Substitutions in an Antibody Fv Against an Elizabethkingia GIY-YIG Protein

The starting design was an antibody Fv modelled against the strands and a neighbouring helix of a GIY-YIG domain-containing protein from Elizabethkingia. Its CDR-H1 loop paired with a strand, CDR-H3 reached across strands and helix, and the light chain met the helix's end. All structures and effects on binding described here were computed predictions, not measurements.

Target sequence: MKLVSGIYIFYCSVTKDVFIDASVIVRQKIKHHIRMLKAGAHSNKELQDLYNTYGAATIHFEIVDRSEEQFHAEKLKEIQEELKAKKL

Starting design: VH: QVQLQQSGPRLVRPSQTLSLTCAISGDLRGSTSVAWSWIRQSPSRGLEWLGRTYYKSSWQNDYAVSVKSRITVNPDTSRNQFTLQLNSVTPEDTALYYCARSYIFLMSLREFPFKYWGQGTLVTVSS VL: QSALTQPASVSGSPGQSITISCTGTSSNIGGQGYVNWYQQHPDKAPKVLLYENVPATSGVSSRFSGSKSGNTASLTISGLQAEDQADYHCSSYASGNTVVFGGGTKLTVL

Computed backbone of the complex, before any changes:
Amino acid sequence: MKLVSGIYIFYCSVTKDVFIDASVIVRQKIKHHIRMLKAGAHSNKELQDLYNTYGAATIHFEIVDRSEEQFHAEKLKEIQEELKAKKL
Amino acid sequence: QVQLQQSGPRLVRPSQTLSLTCAISGDLRGSTSVAWSWIRQSPSRGLEWLGRTYYKSSWQNDYAVSVKSRITVNPDTSRNQFTLQLNSVTPEDTALYYCARSYIFLMSLREFPFKYWGQGTLVTVSS
Amino acid sequence: QSALTQPASVSGSPGQSITISCTGTSSNIGGQGYVNWYQQHPDKAPKVLLYENVPATSGVSSRFSGSKSGNTASLTISGLQAEDQADYHCSSYASGNTVVFGGGTKLTVL
Repeated sequence: MKLVSGIYIFYCSVTKDVFIDASVIVRQKIKHHIRMLKAGAHSNKELQDLYNTYGAATIHFEIVDRSEEQFHAEKLKEIQEELKAKKL
Repeated sequence: QVQLQQSGPRLVRPSQTLSLTCAISGDLRGSTSVAWSWIRQSPSRGLEWLGRTYYKSSWQNDYAVSVKSRITVNPDTSRNQFTLQLNSVTPEDTALYYCARSYIFLMSLREFPFKYWGQGTLVTVSS
Repeated sequence: QSALTQPASVSGSPGQSITISCTGTSSNIGGQGYVNWYQQHPDKAPKVLLYENVPATSGVSSRFSGSKSGNTASLTISGLQAEDQADYHCSSYASGNTVVFGGGTKLTVL
């Protein structure tokens, strides 16, 4: 699997809540989040509650920025504010 | 941070094409889920969204119904610009024109608020 | 003619609360439309104020709040201050992947 570095989101289409994080291995992180949500064991309790309440079909993900690790902190802060996103 | 700088003529004759350019500068690194819009403002109509361009597998466009027969919004990635062309203008197209940027979720096409705006270009259409 | 209807003007005194309405249809506000509010001071570009009825950034005072019911969205400004004197615009995502704005409301602080 090709490594992707950048900023990614999860969002609930029902509540419009957005959750954000940065990673140098975004695709692997997204897979991990999905596994934890399916298992009912995700560390973000709000996201887990949304997943359980509204179902997997309402929880979506997207890569919104592709940037090297040195830019992650500044980009995460900027994008999190612009999207009104919550930290994953 | 992103900055938008507009350029183009301030006077256009009726029936001609209005052409404006929006140059993009600042932190452009990596942004993939953004839309580039043109918005105009007049005393009689207030703010009016004209259209946008965004990249999803290829460059895509959405245009307001009121202008879609006359409008083209084009990206120019080699110059970090995007342009507005509005054909067959009339005095009713006299307005302050803005370019703007927003995030857009590519799967749902949900557009977020316009956070970055150009400085505005007042275009007068008259003989 | 604007797709969303706002009152042309509203006025209030310092310390009062005022509300600006924004009315659309089922194809925008009444449907899946996300409602945003912009503040515009003279000779400046609009600045995003509210996103989905809440302050869009930490720099926006909690005195600004929004609500939505059916086809109508409202912006409420509590504790009105002189610097709130500006034009206010609503916007909504609309069917056909478009954006629509209201006609704008001039707020005068007396």

Numbering is sequential along each chain. Each step was compared with the parent, the best design up to that point.

In step 1, heavy-chain Leu28Ser was expected to leave binding about unchanged. Neither residue at this CDR-H1 position touched the target consistently, which probably explains the tolerance, although heavy-chain Arg29 lost its backbone hydrogen bond to target Lys75. The parent stayed.

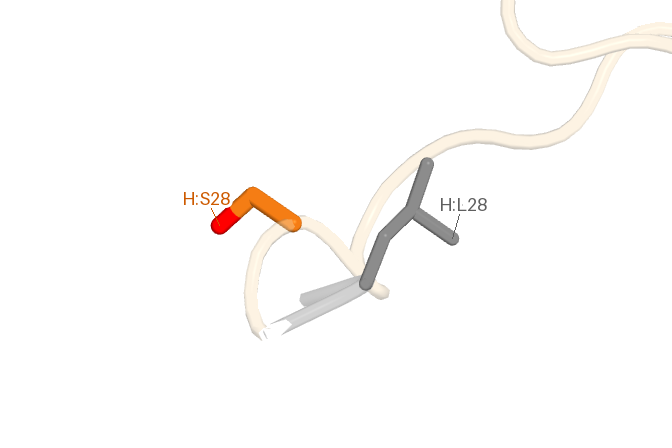
Heavy-chain Leu28Ser is shown with the old side chain gray and the new one orange; target residues, blue in close-ups, are too distant to appear. Each close-up shows one of several predicted models, with close polar atoms joined by dashes; a bond that most other predictions lack is treated as absent in the text.

Step 2 compared heavy-chain Ser102Phe plus Tyr116Phe, both in CDR-H3, with the parent: predicted binding was far weaker. Heavy-chain Ser102 had made no lasting contact, whereas Tyr116 had hydrogen-bonded to target Glu78. The variant could not be placed reliably and was dropped. Either the added bulk or the missing tyrosine hydroxyl could have been responsible.

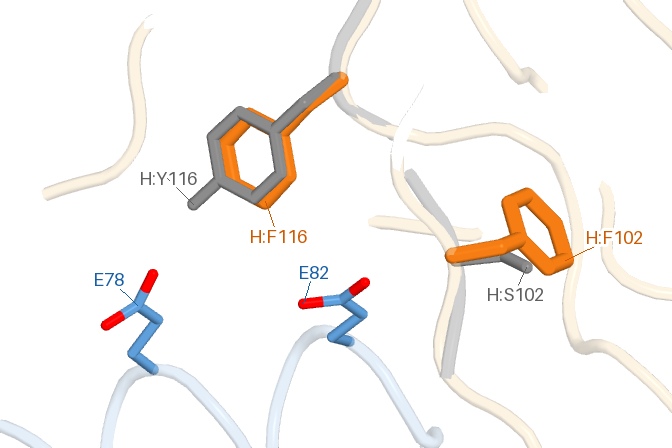
Heavy-chain Tyr116Phe and Ser102Phe are laid onto the parent's pose beside target Glu78 and Glu82.

Heavy-chain Thr32Lys was assessed in step 3, and the computed verdict was detrimental. The CDR-H1 threonine had bonded to the backbone of target Val64 through both its backbone and its hydroxyl, while resting against target Arg66. Lysine left the pose uncertain, perhaps because a long, positive side chain suited that arginine poorly, and was rejected.

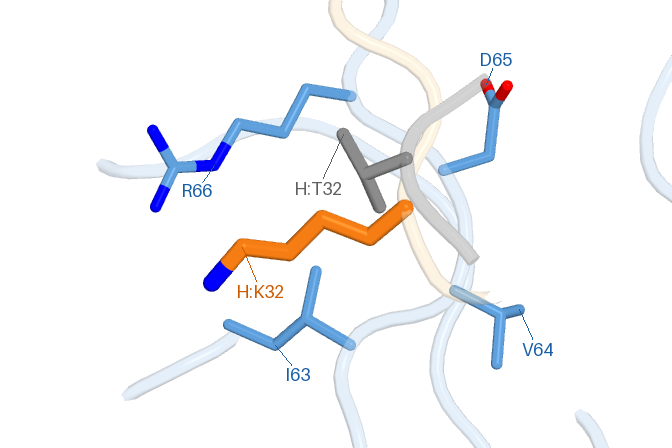
Heavy-chain Thr32Lys is shown with target Ile63, Val64, Asp65 and Arg66.

For light-chain Pro55Arg in step 4, the model expected binding to hold. Both residues at this CDR-L2 position hydrogen-bonded to target Lys84 through the backbone, a contact that need not depend on the side chain. The parent was retained.

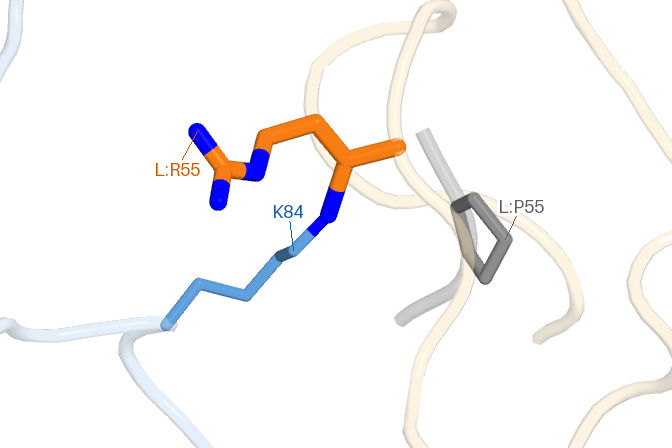
Light-chain Pro55Arg is shown beside target Lys84.

Against the parent, heavy-chain Tyr103Asp in step 5 was predicted to bind far more weakly. The CDR-H3 tyrosine had lain against Ile79, Glu82 and Leu83 of the target helix; with aspartate, no dependable pose emerged. The substitution probably removed nonpolar packing while bringing a negative charge near the glutamate. It was discarded.

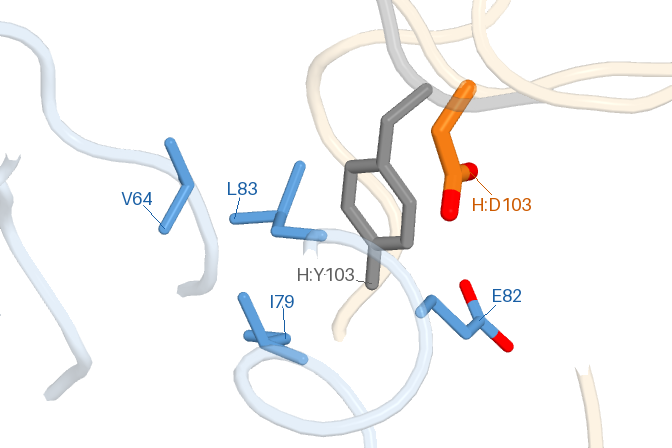
Heavy-chain Tyr103Asp is shown with target Val64, Ile79, Glu82 and Leu83.

Step 6 assessed heavy-chain Pro113Asn with light-chain Pro55Asp, and the predicted effect was strongly detrimental. The first proline had grazed target Glu82 from CDR-H3, and the second had bonded to target Lys84. The variant's placement was uncertain, and it was dropped. Since light-chain position 55 had tolerated arginine, a loosened CDR-H3 or the new negative charge seemed plausible causes.

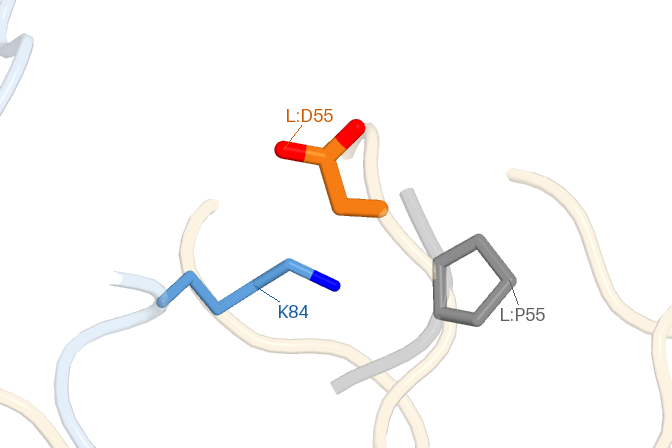
Light-chain Pro55Asp is shown beside target Lys84.

For heavy-chain Ser102Ile with Tyr103Phe in step 7, the model expected binding to fall. No trustworthy pose showed whether phenylalanine preserved the tyrosine's contacts with the helix. As in step 2, a bulkier residue at heavy-chain position 102 may have disturbed the loop, but neither substitution was tested alone. The parent stood.

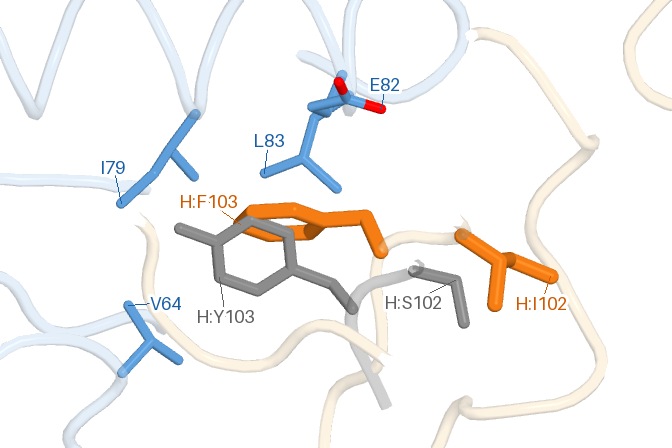
Heavy-chain Tyr103Phe and Ser102Ile are shown with target Val64, Ile79, Glu82 and Leu83.

Step 8 compared heavy-chain Phe105Leu with the parent: predicted binding was stronger. The CDR-H3 phenylalanine had touched target Ile9, Tyr11, Val18, Glu62 and Leu83, whereas leucine kept steady contact only with Tyr11. The contacts alone did not explain the gain, though a smaller, more flexible side chain may have fitted with less strain. This variant became the parent.

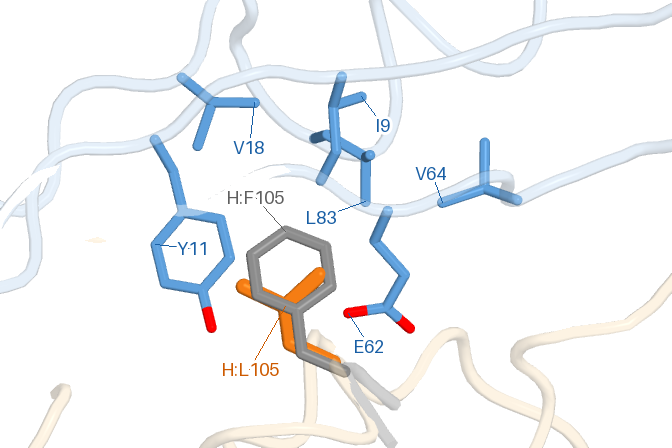
Heavy-chain Phe105Leu is shown among target Ile9, Tyr11, Val18, Glu62, Val64 and Leu83.

Step 9 assessed heavy-chain Arg110Ser, and the computed verdict was detrimental. Arginine had reached from CDR-H3 to hydrogen-bond with the backbone of target Lys16. Serine, presumably too short to span the gap, made no persistent contact, and arginine was kept.

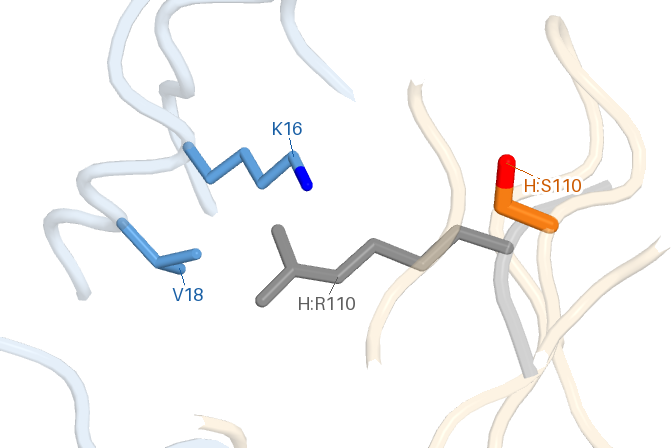
Heavy-chain Arg110Ser is shown with target Lys16 and Val18.

For heavy-chain Leu106Tyr in step 10, binding was expected to fall. Both CDR-H3 residues lay against target Glu62 and bonded to it through the backbone. Heavy-chain Ser33, however, lost its hydrogen bond to that glutamate, hinting that the ring disturbed its surroundings without establishing the cause. Leucine stayed.

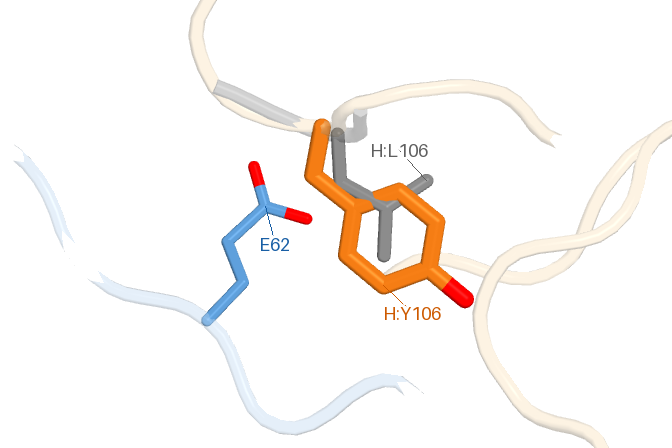
Heavy-chain Leu106Tyr is shown beside target Glu62.

Step 11 set heavy-chain Thr32Leu plus Leu106Ile against the parent: predicted binding was equivalent. The new leucine kept the backbone pairing with target Val64 and traded threonine's hydroxyl bonds for broader packing across target Ile63, Val64 and Arg66. Isoleucine preserved the contacts with target Glu62, while heavy-chain Arg29 and Ser33 lost contacts. Gains and losses may have cancelled, and neither substitution was adopted.

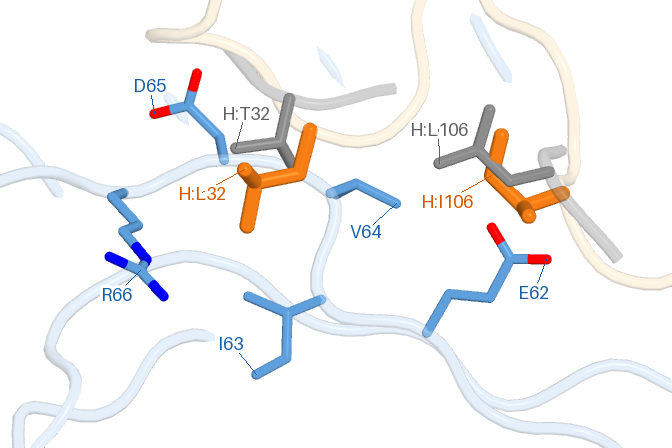
Heavy-chain Thr32Leu and Leu106Ile are shown along target Glu62 through Arg66.

Heavy-chain Phe112Trp, assessed in step 12, was predicted to be inconsequential. Tryptophan kept this CDR-H3 position's contact with target Leu83, bonded to that residue's backbone and reached target Val18. Light-chain Ser58 lost a backbone bond to target Glu81, possibly offsetting those additions. The parent was unchanged.

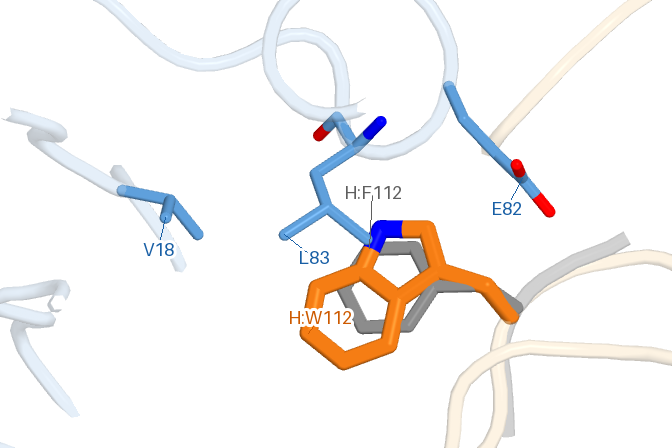
Heavy-chain Phe112Trp is shown with target Val18, Glu82 and Leu83.

For heavy-chain Lys115His in step 13, the model expected binding to rise. Both CDR-H3 residues rested against target Glu82, but heavy-chain Arg101 gained a salt bridge to target Glu78, suggesting an indirect benefit. Heavy-chain Ser33 lost its bond to target Glu62 here too, so that loss alone was a doubtful explanation for step 10. Histidine was carried forward.

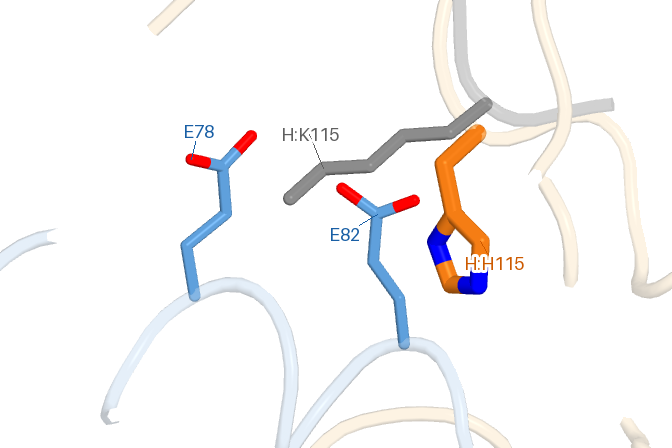
Heavy-chain Lys115His is shown with target Glu78 and Glu82.

Against the new parent, light-chain Tyr34Phe in step 14 gave equivalent predicted binding. Either ring in CDR-L1 lay against target Lys16, so the hydroxyl apparently contributed little. Tyrosine remained.

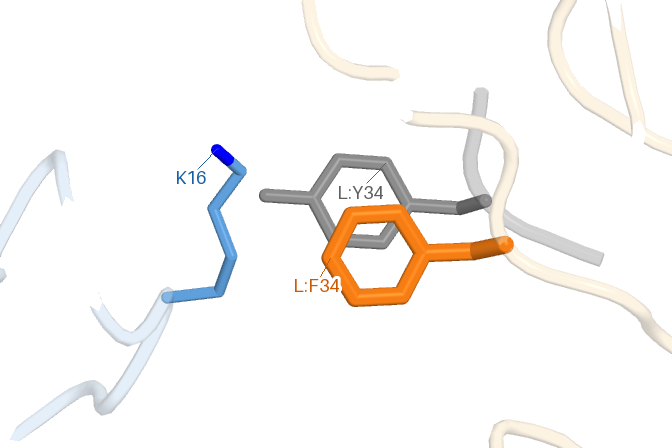
Light-chain Tyr34Phe is shown beside target Lys16.

Step 15 assessed heavy-chain Thr32His with Ser33Tyr, and the computed verdict was strongly detrimental. The original small residues had fitted against target Val64 and Arg66, and the variant had no reliable pose. One or both rings may have crowded CDR-H1 off the strand. The pair was rejected.

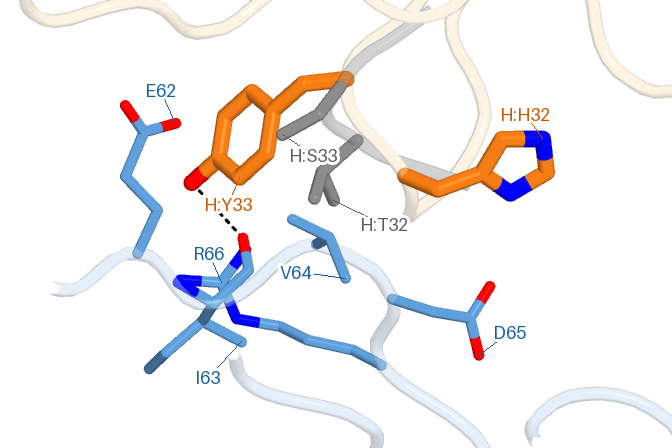
Heavy-chain Thr32His and Ser33Tyr are shown along target Glu62 through Arg66.

For heavy-chain Met107Asn in step 16, binding was expected to hold. The CDR-H3 methionine had only brushed target Tyr11, Phe61 and Glu62. Asparagine settled against that glutamate and made a backbone bond to it, but the closer contact brought no evident advantage, and the parent stayed.

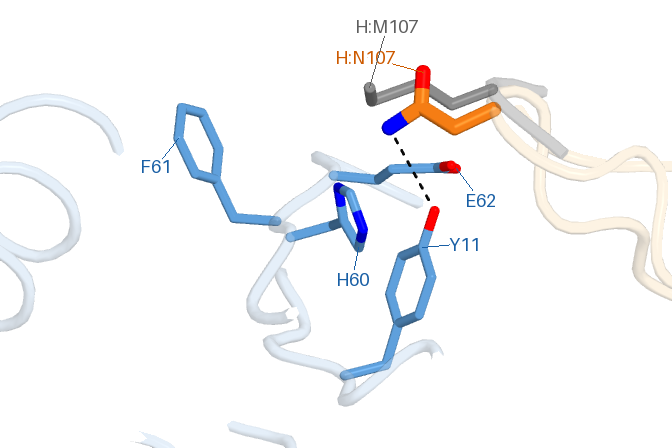
Heavy-chain Met107Asn is shown with target Tyr11, His60, Phe61 and Glu62.

Step 17 compared heavy-chain Thr32Leu plus Ser108Thr with the parent: predicted binding was far stronger. Leucine again replaced hydroxyl bonding with packing across target Ile63, Val64 and Arg66, and its backbone paired with Val64. In CDR-H3, serine had skimmed target Tyr11, whereas threonine met target Ser13. Heavy-chain Ser33 regained its bond to target Glu62 and heavy-chain Met107 added a backbone bond to target Tyr11, although heavy-chain Arg29 lost contacts. Leucine had given no net gain with another partner and parent in step 11, so neither substitution could take sole credit. Both were kept.

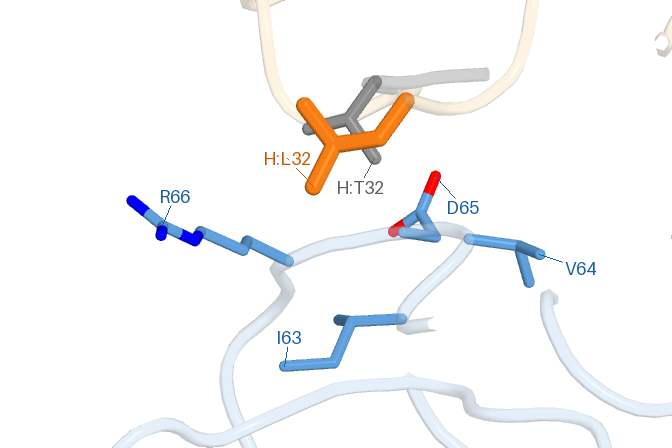
Heavy-chain Thr32Leu is shown with target Ile63, Val64, Asp65 and Arg66.

The best design overall thus carried heavy-chain Thr32Leu, Phe105Leu, Ser108Thr and Lys115His. Its interface was modelled with confidence, and its predicted binding was far stronger than the starting design's.

Final design: VH: QVQLQQSGPRLVRPSQTLSLTCAISGDLRGSLSVAWSWIRQSPSRGLEWLGRTYYKSSWQNDYAVSVKSRITVNPDTSRNQFTLQLNSVTPEDTALYYCARSYILLMTLREFPFHYWGQGTLVTVSS VL: QSALTQPASVSGSPGQSITISCTGTSSNIGGQGYVNWYQQHPDKAPKVLLYENVPATSGVSSRFSGSKSGNTASLTISGLQAEDQADYHCSSYASGNTVVFGGGTKLTVL

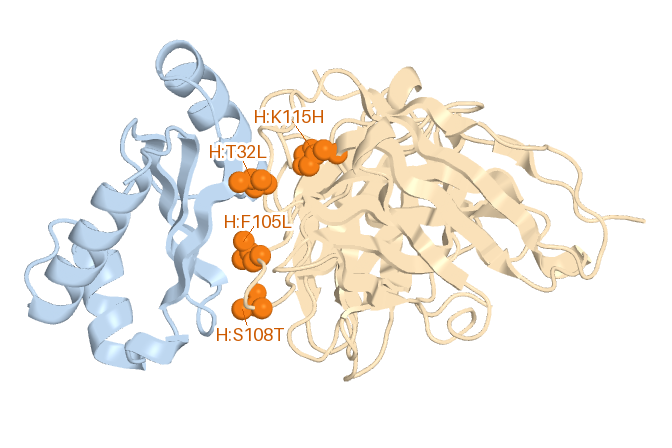
The final complex is shown with the target pale blue, the binder pale orange and the side chains that differ from the start as orange spheres.

Along the target strand from Glu62 to Arg66, the predictions favored backbone pairing with CDR-H1, with leucine at heavy-chain position 32 (accompanied by threonine at 108) and a small serine at 33. In CDR-H3 they favored leucine over the aromatics tried at 105 and 106, and a long arginine at 110 to reach the backbone of target Lys16. Against the target helix they favored heavy-chain Tyr103, an aromatic at 112, histidine at 115 and the hydrogen-bonding Tyr116, supported by CDR-L2 backbone bonds. They disfavored lysine at heavy-chain position 32, aspartate at 103 and serine at 110. On the evidence of paired substitutions only, they also warned against bulk at heavy-chain position 102, rings at both 32 and 33, and heavy-chain Pro113Asn combined with light-chain Pro55Asp.